A minibinder against the helices of a mycobacterial sigma factor domain protein

The starting design is a 63-residue minibinder that lays its second and third helices across a largely hydrophobic, helical surface. Its target is an RNA polymerase sigma factor 70 region 4 type 2 domain-containing protein from Mycobacteriaceae. All structures and binding effects described here are computed predictions rather than measurements.

Target sequence: MRSNKVVDVLTGLESINKDIAGLRLDGLSRTELYALIEHLDRVQNQLAALDQRLFGRLLSDPGSSPQQVARRLRISPGEAQRRLGRAAS

Starting binder sequence: SYKSKEDLLRAYREAEKGFESPGDALRFIHRATRRALKEGNVFLALDALELAVEVFIREVERS

Modelled complex:
Amino acid sequence: MRSNKVVDVLTGLESINKDIAGLRLDGLSRTELYALIEHLDRVQNQLAALDQRLFGRLLSDPGSSPQQVARRLRISPGEAQRRLGRAAS
Amino acid sequence: SYKSKEDLLRAYREAEKGFESPGDALRFIHRATRRALKEGNVFLALDALELAVEVFIREVERS
Repeated sequence: MRSNKVVDVLTGLESINKDIAGLRLDGLSRTELYALIEHLDRVQNQLAALDQRLFGRLLSDPGSSPQQVARRLRISPGEAQRRLGRAAS
Repeated sequence: SYKSKEDLLRAYREAEKGFESPGDALRFIHRATRRALKEGNVFLALDALELAVEVFIREVERS
């Protein structure tokens, strides 16, 4: 039940992201471009905080290691180790 | 269509009373995003995205 609700929300978020990814940037002023980047940075920071919490949940799993995480997520072992180190702090 | 972030948030809080699931929240926000983009209000569309991310984070934290 809870996974269905999270999947529903993720599906909606993906749809919103698809529409925004189609955003045309031509015609935006320099001021508008800065404001757009600042808004995107805020969103990225919120998602990064969630990512750290999710990584913390992975650290609680007895079978987790940086190598398994890197392989599963298709990221470098160094990136996995950095993210696991941040979540442990 | 909404004129400001404050208008969007007010409408969201009213609509939230009728939501049956967080998926309904995302459908509301998605409609608001499409309207903002159709009207060229890029900043309001990003405000809507931020709201959707907040809803998503809350739902993950509840699980």

The binder's second helix follows the target from K5 to I20. Its third helix touches the same stretch and also covers the target from E32 to R53, with polar contacts bordering the nonpolar ones. Each design below is made from, and compared with, the parent sequence, meaning the best binder so far.

H30K changes a second-helix histidine that rests against target S15 and I16 and hydrogen-bonds to D19. The replacement is predicted to be neutral and is not kept. Lysine preserves the packing and bonds to target S15 instead, so one polar contact may compensate for the other.

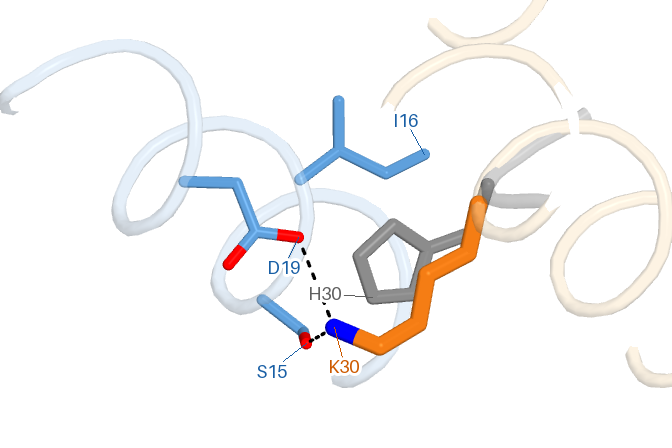
H30K beside target S15, I16 and D19, with the old side chain gray, the new one orange and target residues blue. Each close-up shows one of several predicted models, with close polar atoms joined by dashes; some don't hold up in repeat predictions, and the text doesn't count them.

E50K+F56Y alters the third helix, where E50 forms a salt bridge with target R42 and F56 lies among target V9, L10, L13 and L50. Predicted binding is about the same, and the parent sequence stands. Tyrosine keeps the ring's partners, while lysine loses the bridge and only grazes target H39, V43 and Q46. The bridge may contribute little, although the paired replacements could mask each other.

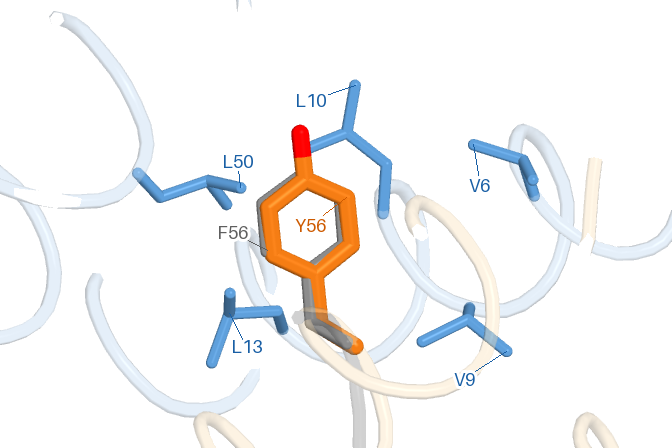
F56Y, from E50K+F56Y, with target V6, V9, L10, L13 and L50.

V53L lengthens a third-helix valine that meets target L13 and L47. It is predicted to weaken binding, so valine stays. The leucine cannot be placed reliably, which leaves crowding in the middle of the interface as only a conjecture.

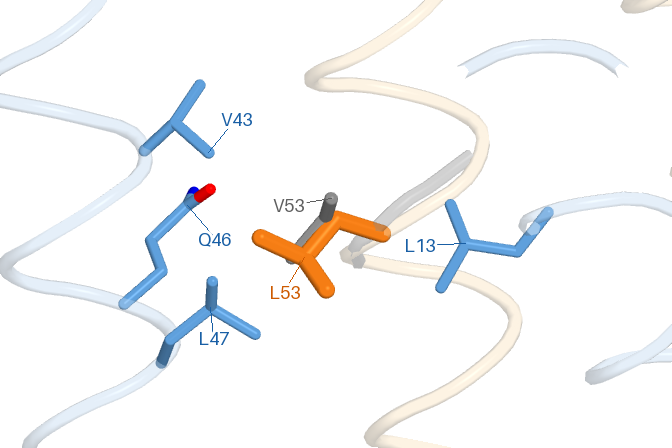
V53L with target L13, V43, Q46 and L47.

F56Y alone adds a hydroxyl to the ring seated against target V9, L10, L13 and L50. The predicted effect is neutral, and phenylalanine is retained. Tyrosine touches the same residues, suggesting that this nonpolar patch accommodates the hydroxyl without gaining anything from it.

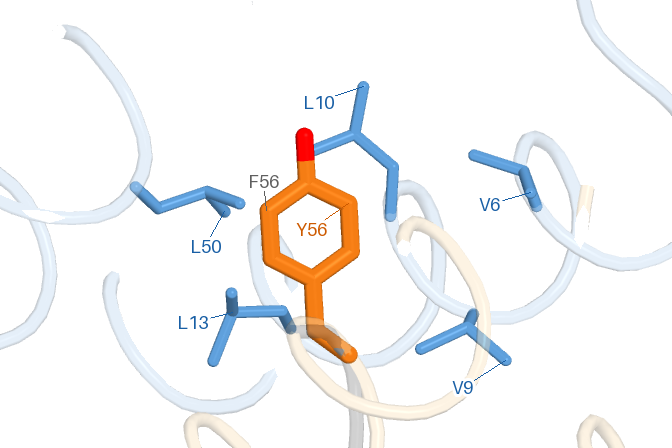
F56Y with target V6, V9, L10, L13 and L50.

L26F+L49K replaces a second-helix leucine lying on target V9, G12 and L13, and a third-helix leucine touching target I16 and I20. The pair is predicted to be deleterious and is dropped. Neither new side chain has a dependable modelled position. A charge among hydrophobic residues could be costly, as could a rigid ring near the target backbone, but this design cannot separate the two.

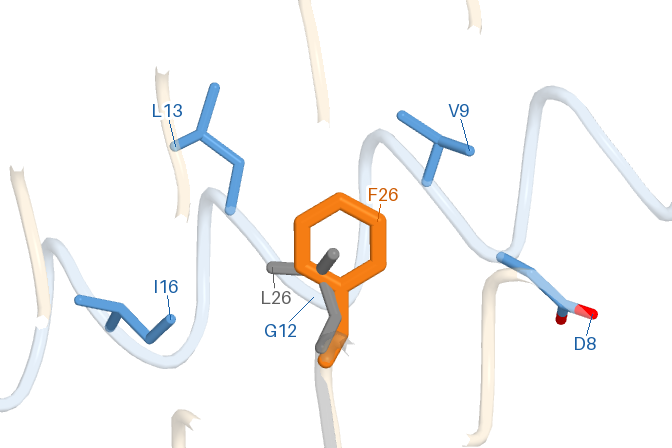
L26F, from L26F+L49K, with target D8, V9, G12, L13 and I16.

L26M+T33V changes the leucine over target V9, G12 and L13 together with a second-helix threonine against target I16 and I20. This design is predicted to strengthen binding and becomes the parent sequence. Both new residues keep their predecessors' partners. Flexible methionine may settle better over the glycine, and valine offers the isoleucines a methyl in place of a hydroxyl, but the gain cannot be assigned to either alone.

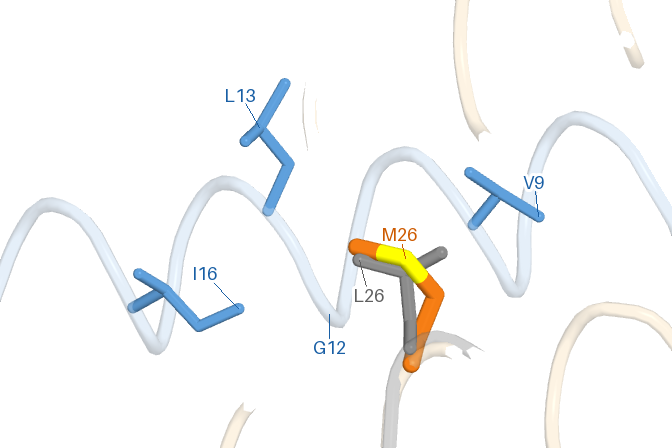
L26M, from L26M+T33V, with target V9, G12, L13 and I16.

V42P replaces a valine near the start of the third helix that touches L23 in a target loop. Proline is predicted to be beneficial and is carried forward. It keeps that contact and also reaches target L36. Besides adding nonpolar contact, its ring may steady the backbone, since proline is often well suited to the first turn of a helix.

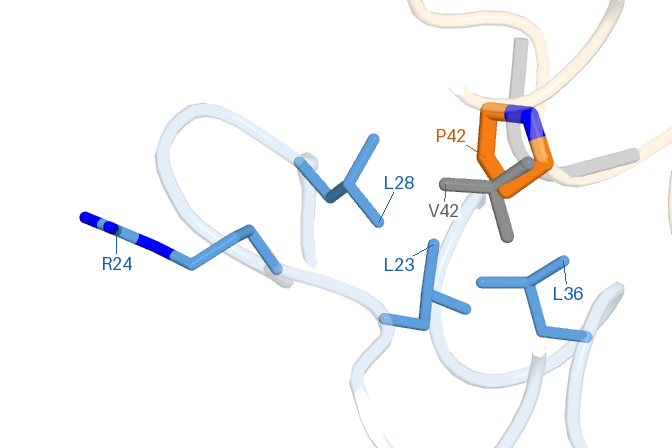
V42P with target L23, R24, L28 and L36.

G23R puts a long, charged side chain early in the second helix, where glycine scarcely reaches target D8 and V9. Binding is predicted to change little, and glycine remains. Arginine lies against target D8 and forms a salt bridge with it. At the edge of the interface, the costs of shedding water and ordering the side chain may cancel that attraction.

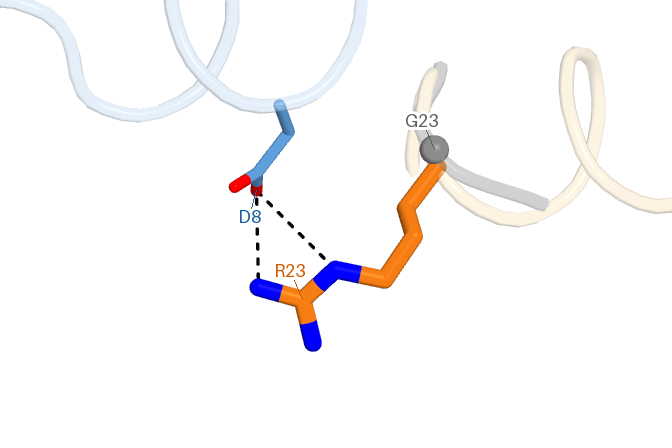
G23R with target D8.

H30Y substitutes a larger ring for the histidine that contacts target S15 and I16 and hydrogen-bonds to D19. It is predicted to weaken binding greatly and is rejected. Tyrosine keeps these interactions and adds packing against target D19, but binder R34 loses its salt bridge to that aspartate. The ring may therefore displace a neighboring interaction worth more than anything it adds.

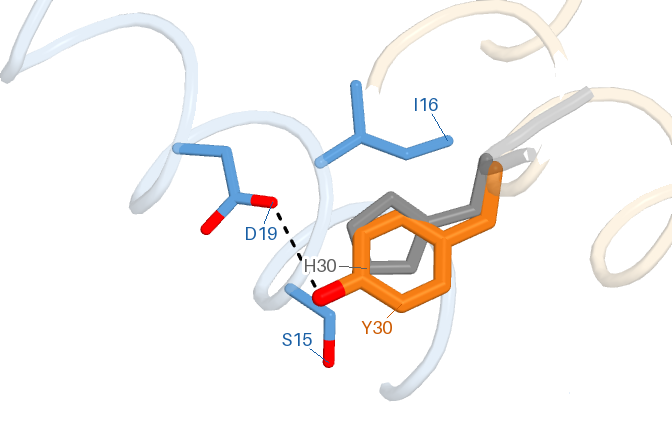
H30Y with target S15, I16 and D19.

L46I moves the branch point of a third-helix leucine nestled against target I20, L36 and H39. The replacement is predicted to be neutral, leaving the parent sequence unchanged. Isoleucine keeps target H39 and exchanges I20 and L36 for L40, apparently trading one serviceable hydrophobic fit for another.

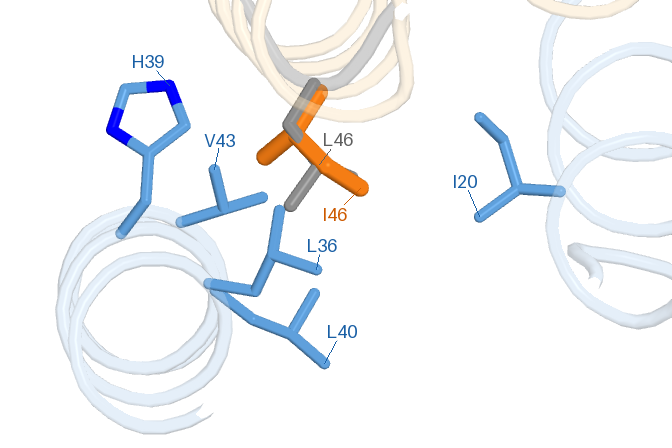
L46I with target I20, L36, H39, L40 and V43.

F43Y adds a hydroxyl to a third-helix ring resting on target E32, A35 and L36. The predicted effect is deleterious, so phenylalanine stays. Tyrosine retains the packing and gains a hydrogen bond to the backbone of target E32. These contacts do not explain the loss, though removing water from the hydroxyl might cost more than the bond repays.

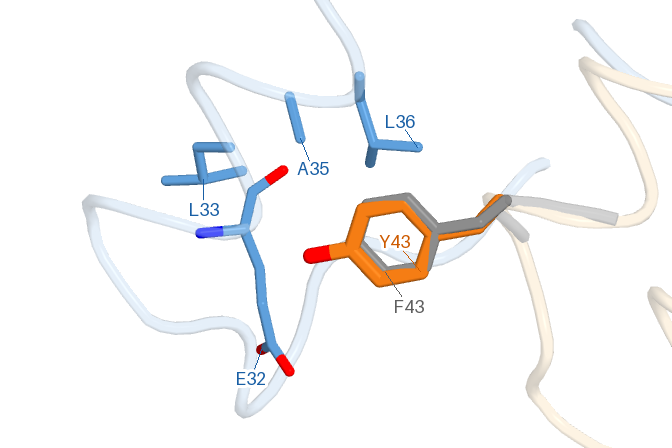
F43Y with target E32, L33, A35 and L36.

I57Y introduces an aromatic ring late in the third helix, where isoleucine fits against target Q46 and L50. The design is predicted to be strongly deleterious and is discarded. Tyrosine leaves both partners and leans on target R53, which suggests that the ring cannot occupy the space the compact isoleucine fills.

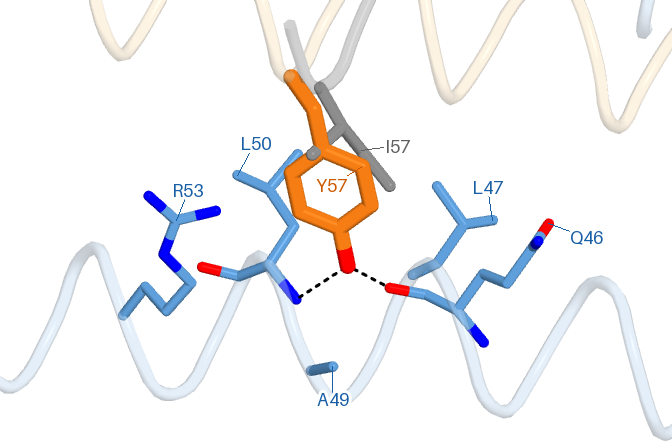
I57Y with target Q46, L47, A49, L50 and R53.

E54Q removes the charge from a third-helix glutamate that only brushes target Q46. It is predicted to strengthen binding and joins the parent sequence. Glutamine itself makes equally little contact, but binder E50 gains a hydrogen bond to target Q46, and binder V53 now meets target V43. The benefit seems indirect, perhaps arising because less repulsion between binder positions 50 and 54 lets nearby side chains settle.

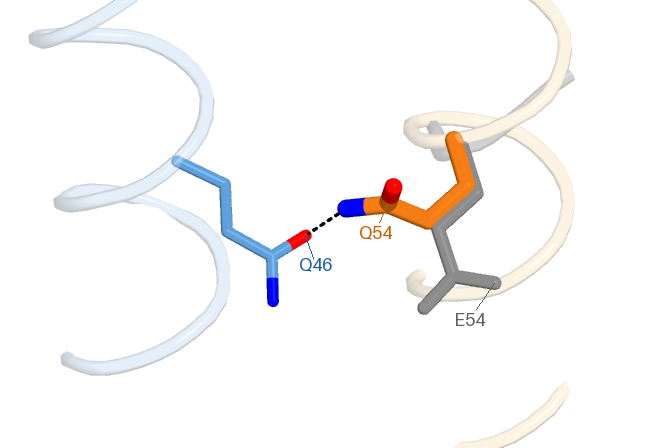
E54Q with target Q46.

L49Y enlarges a leucine that, in the current parent sequence, touches only target I20. The replacement is predicted to be beneficial and is adopted. Tyrosine reaches target L13, I16, N17, I20 and V43 and hydrogen-bonds to N17, although binder I29 loses contact with target I16. The ring probably fills spare room between the target's helices while bringing its hydroxyl to a polar partner.

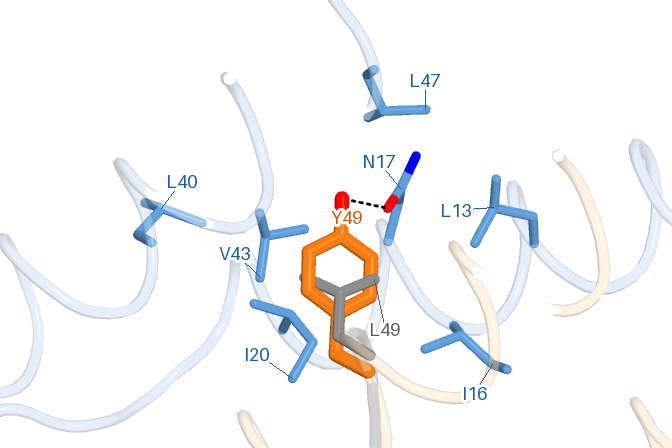
L49Y with target L13, I16, N17, I20, L40, V43 and L47.

Y49K exchanges that tyrosine, with its broad packing and bond to target N17, for lysine. Predicted binding weakens sharply, and tyrosine is kept. Lysine still bonds to target N17 and touches I16 and I20, but gives up L13 and V43. Among other shifts, binder E50 trades a hydrogen bond to target H39 for a salt bridge with target R42, while binder K5 comes near that same positive residue. The hydrogen bond at position 49 appears insufficient when a charged chain replaces the ring in hydrophobic surroundings.

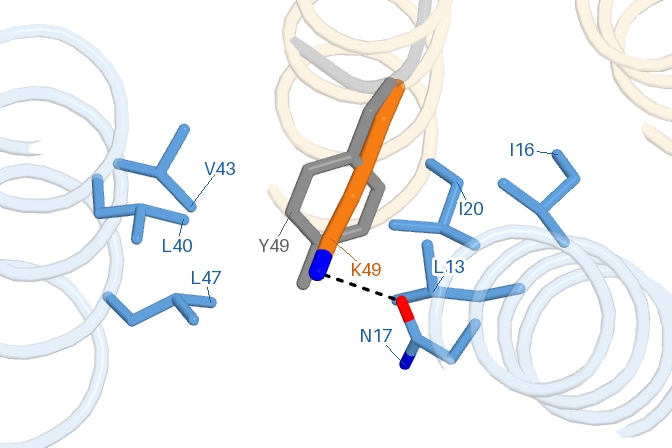
Y49K with target L13, I16, N17, I20, L40, V43 and L47.

F56W expands the ring now surrounded by target V9, L10, L13, L47 and L50. It is predicted to weaken binding and is set aside. Tryptophan picks up target V6 but loses L47. Since tyrosine is tolerated here in an earlier parent sequence, the likely difficulty is the width of the fused rings.

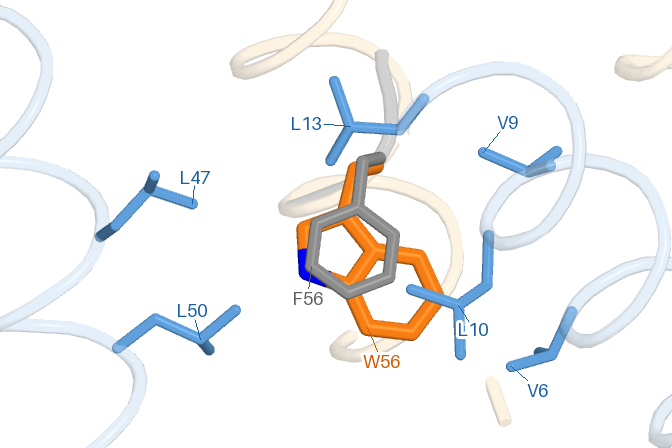
F56W with target V6, V9, L10, L13, L47 and L50.

V33W places a bulky side chain where the binder's valine touches target I16. This replacement is predicted to be deleterious, and valine remains. Tryptophan spreads over target I16, D19, I20 and L23, and binder L37 and F43 gain contacts with the target loop. However, binder P42 loses target L23 and binder L46 loses target I20, so the ring may be displacing neighbors that fit those residues better.

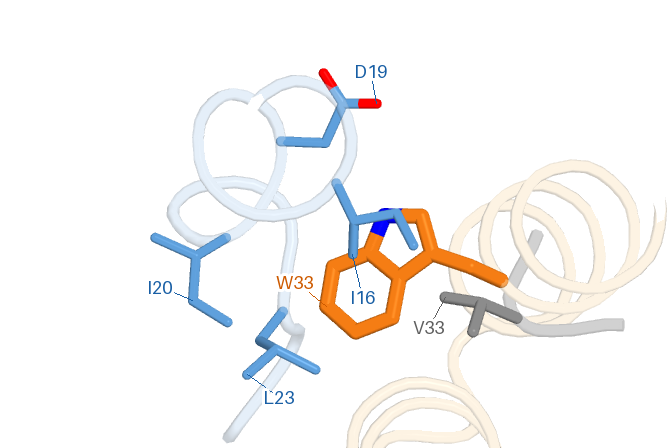
V33W with target I16, D19, I20 and L23.

P22N replaces the proline near the start of the second helix, which sits against target K5 and V9. The predicted outcome is neutral, and the parent sequence is retained. Asparagine makes only glancing contact with target V9, implying that packing at this end contributes little.

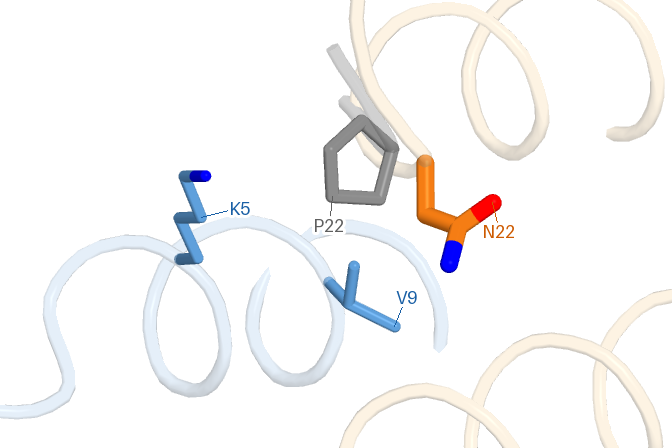
P22N with target K5 and V9.

The best design overall is L26M+T33V+V42P+L49Y+E54Q. It is predicted to bind far more strongly than the starting design, and its interface is modelled with confidence.

Final binder sequence: SYKSKEDLLRAYREAEKGFESPGDAMRFIHRAVRRALKEGNPFLALDAYELAVQVFIREVERS

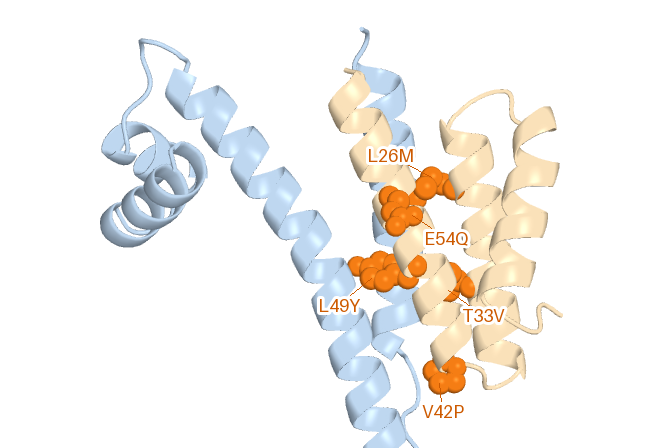
The final complex, with the target pale blue, the binder pale orange and side chains that differ from the start as orange spheres.

Against this target, the predictions favor a closely fitted hydrophobic face, carried mainly by the binder's third helix. Position 49 is best served by tyrosine, which spans target L13, I16, I20 and V43 and bonds to N17. Around it, the binder does well with proline at 42, phenylalanine at 43, leucine or isoleucine at 46, a single aromatic ring at 56, and compact branched residues at 53 and 57. On the second helix, methionine at 26 and valine at 33 are favored as a pair. Along the polar border, the predictions prefer glutamine to glutamate at binder position 54, and a residue at 30 that leaves binder R34 paired with target D19.

The predictions argue against lysine at binder position 49, tyrosine at 30, 43 or 57, tryptophan at 33 or 56, and leucine at 53. An added salt bridge or hydrogen bond does not by itself ensure stronger predicted binding, and extra bulk appears to help only where the target leaves room for it.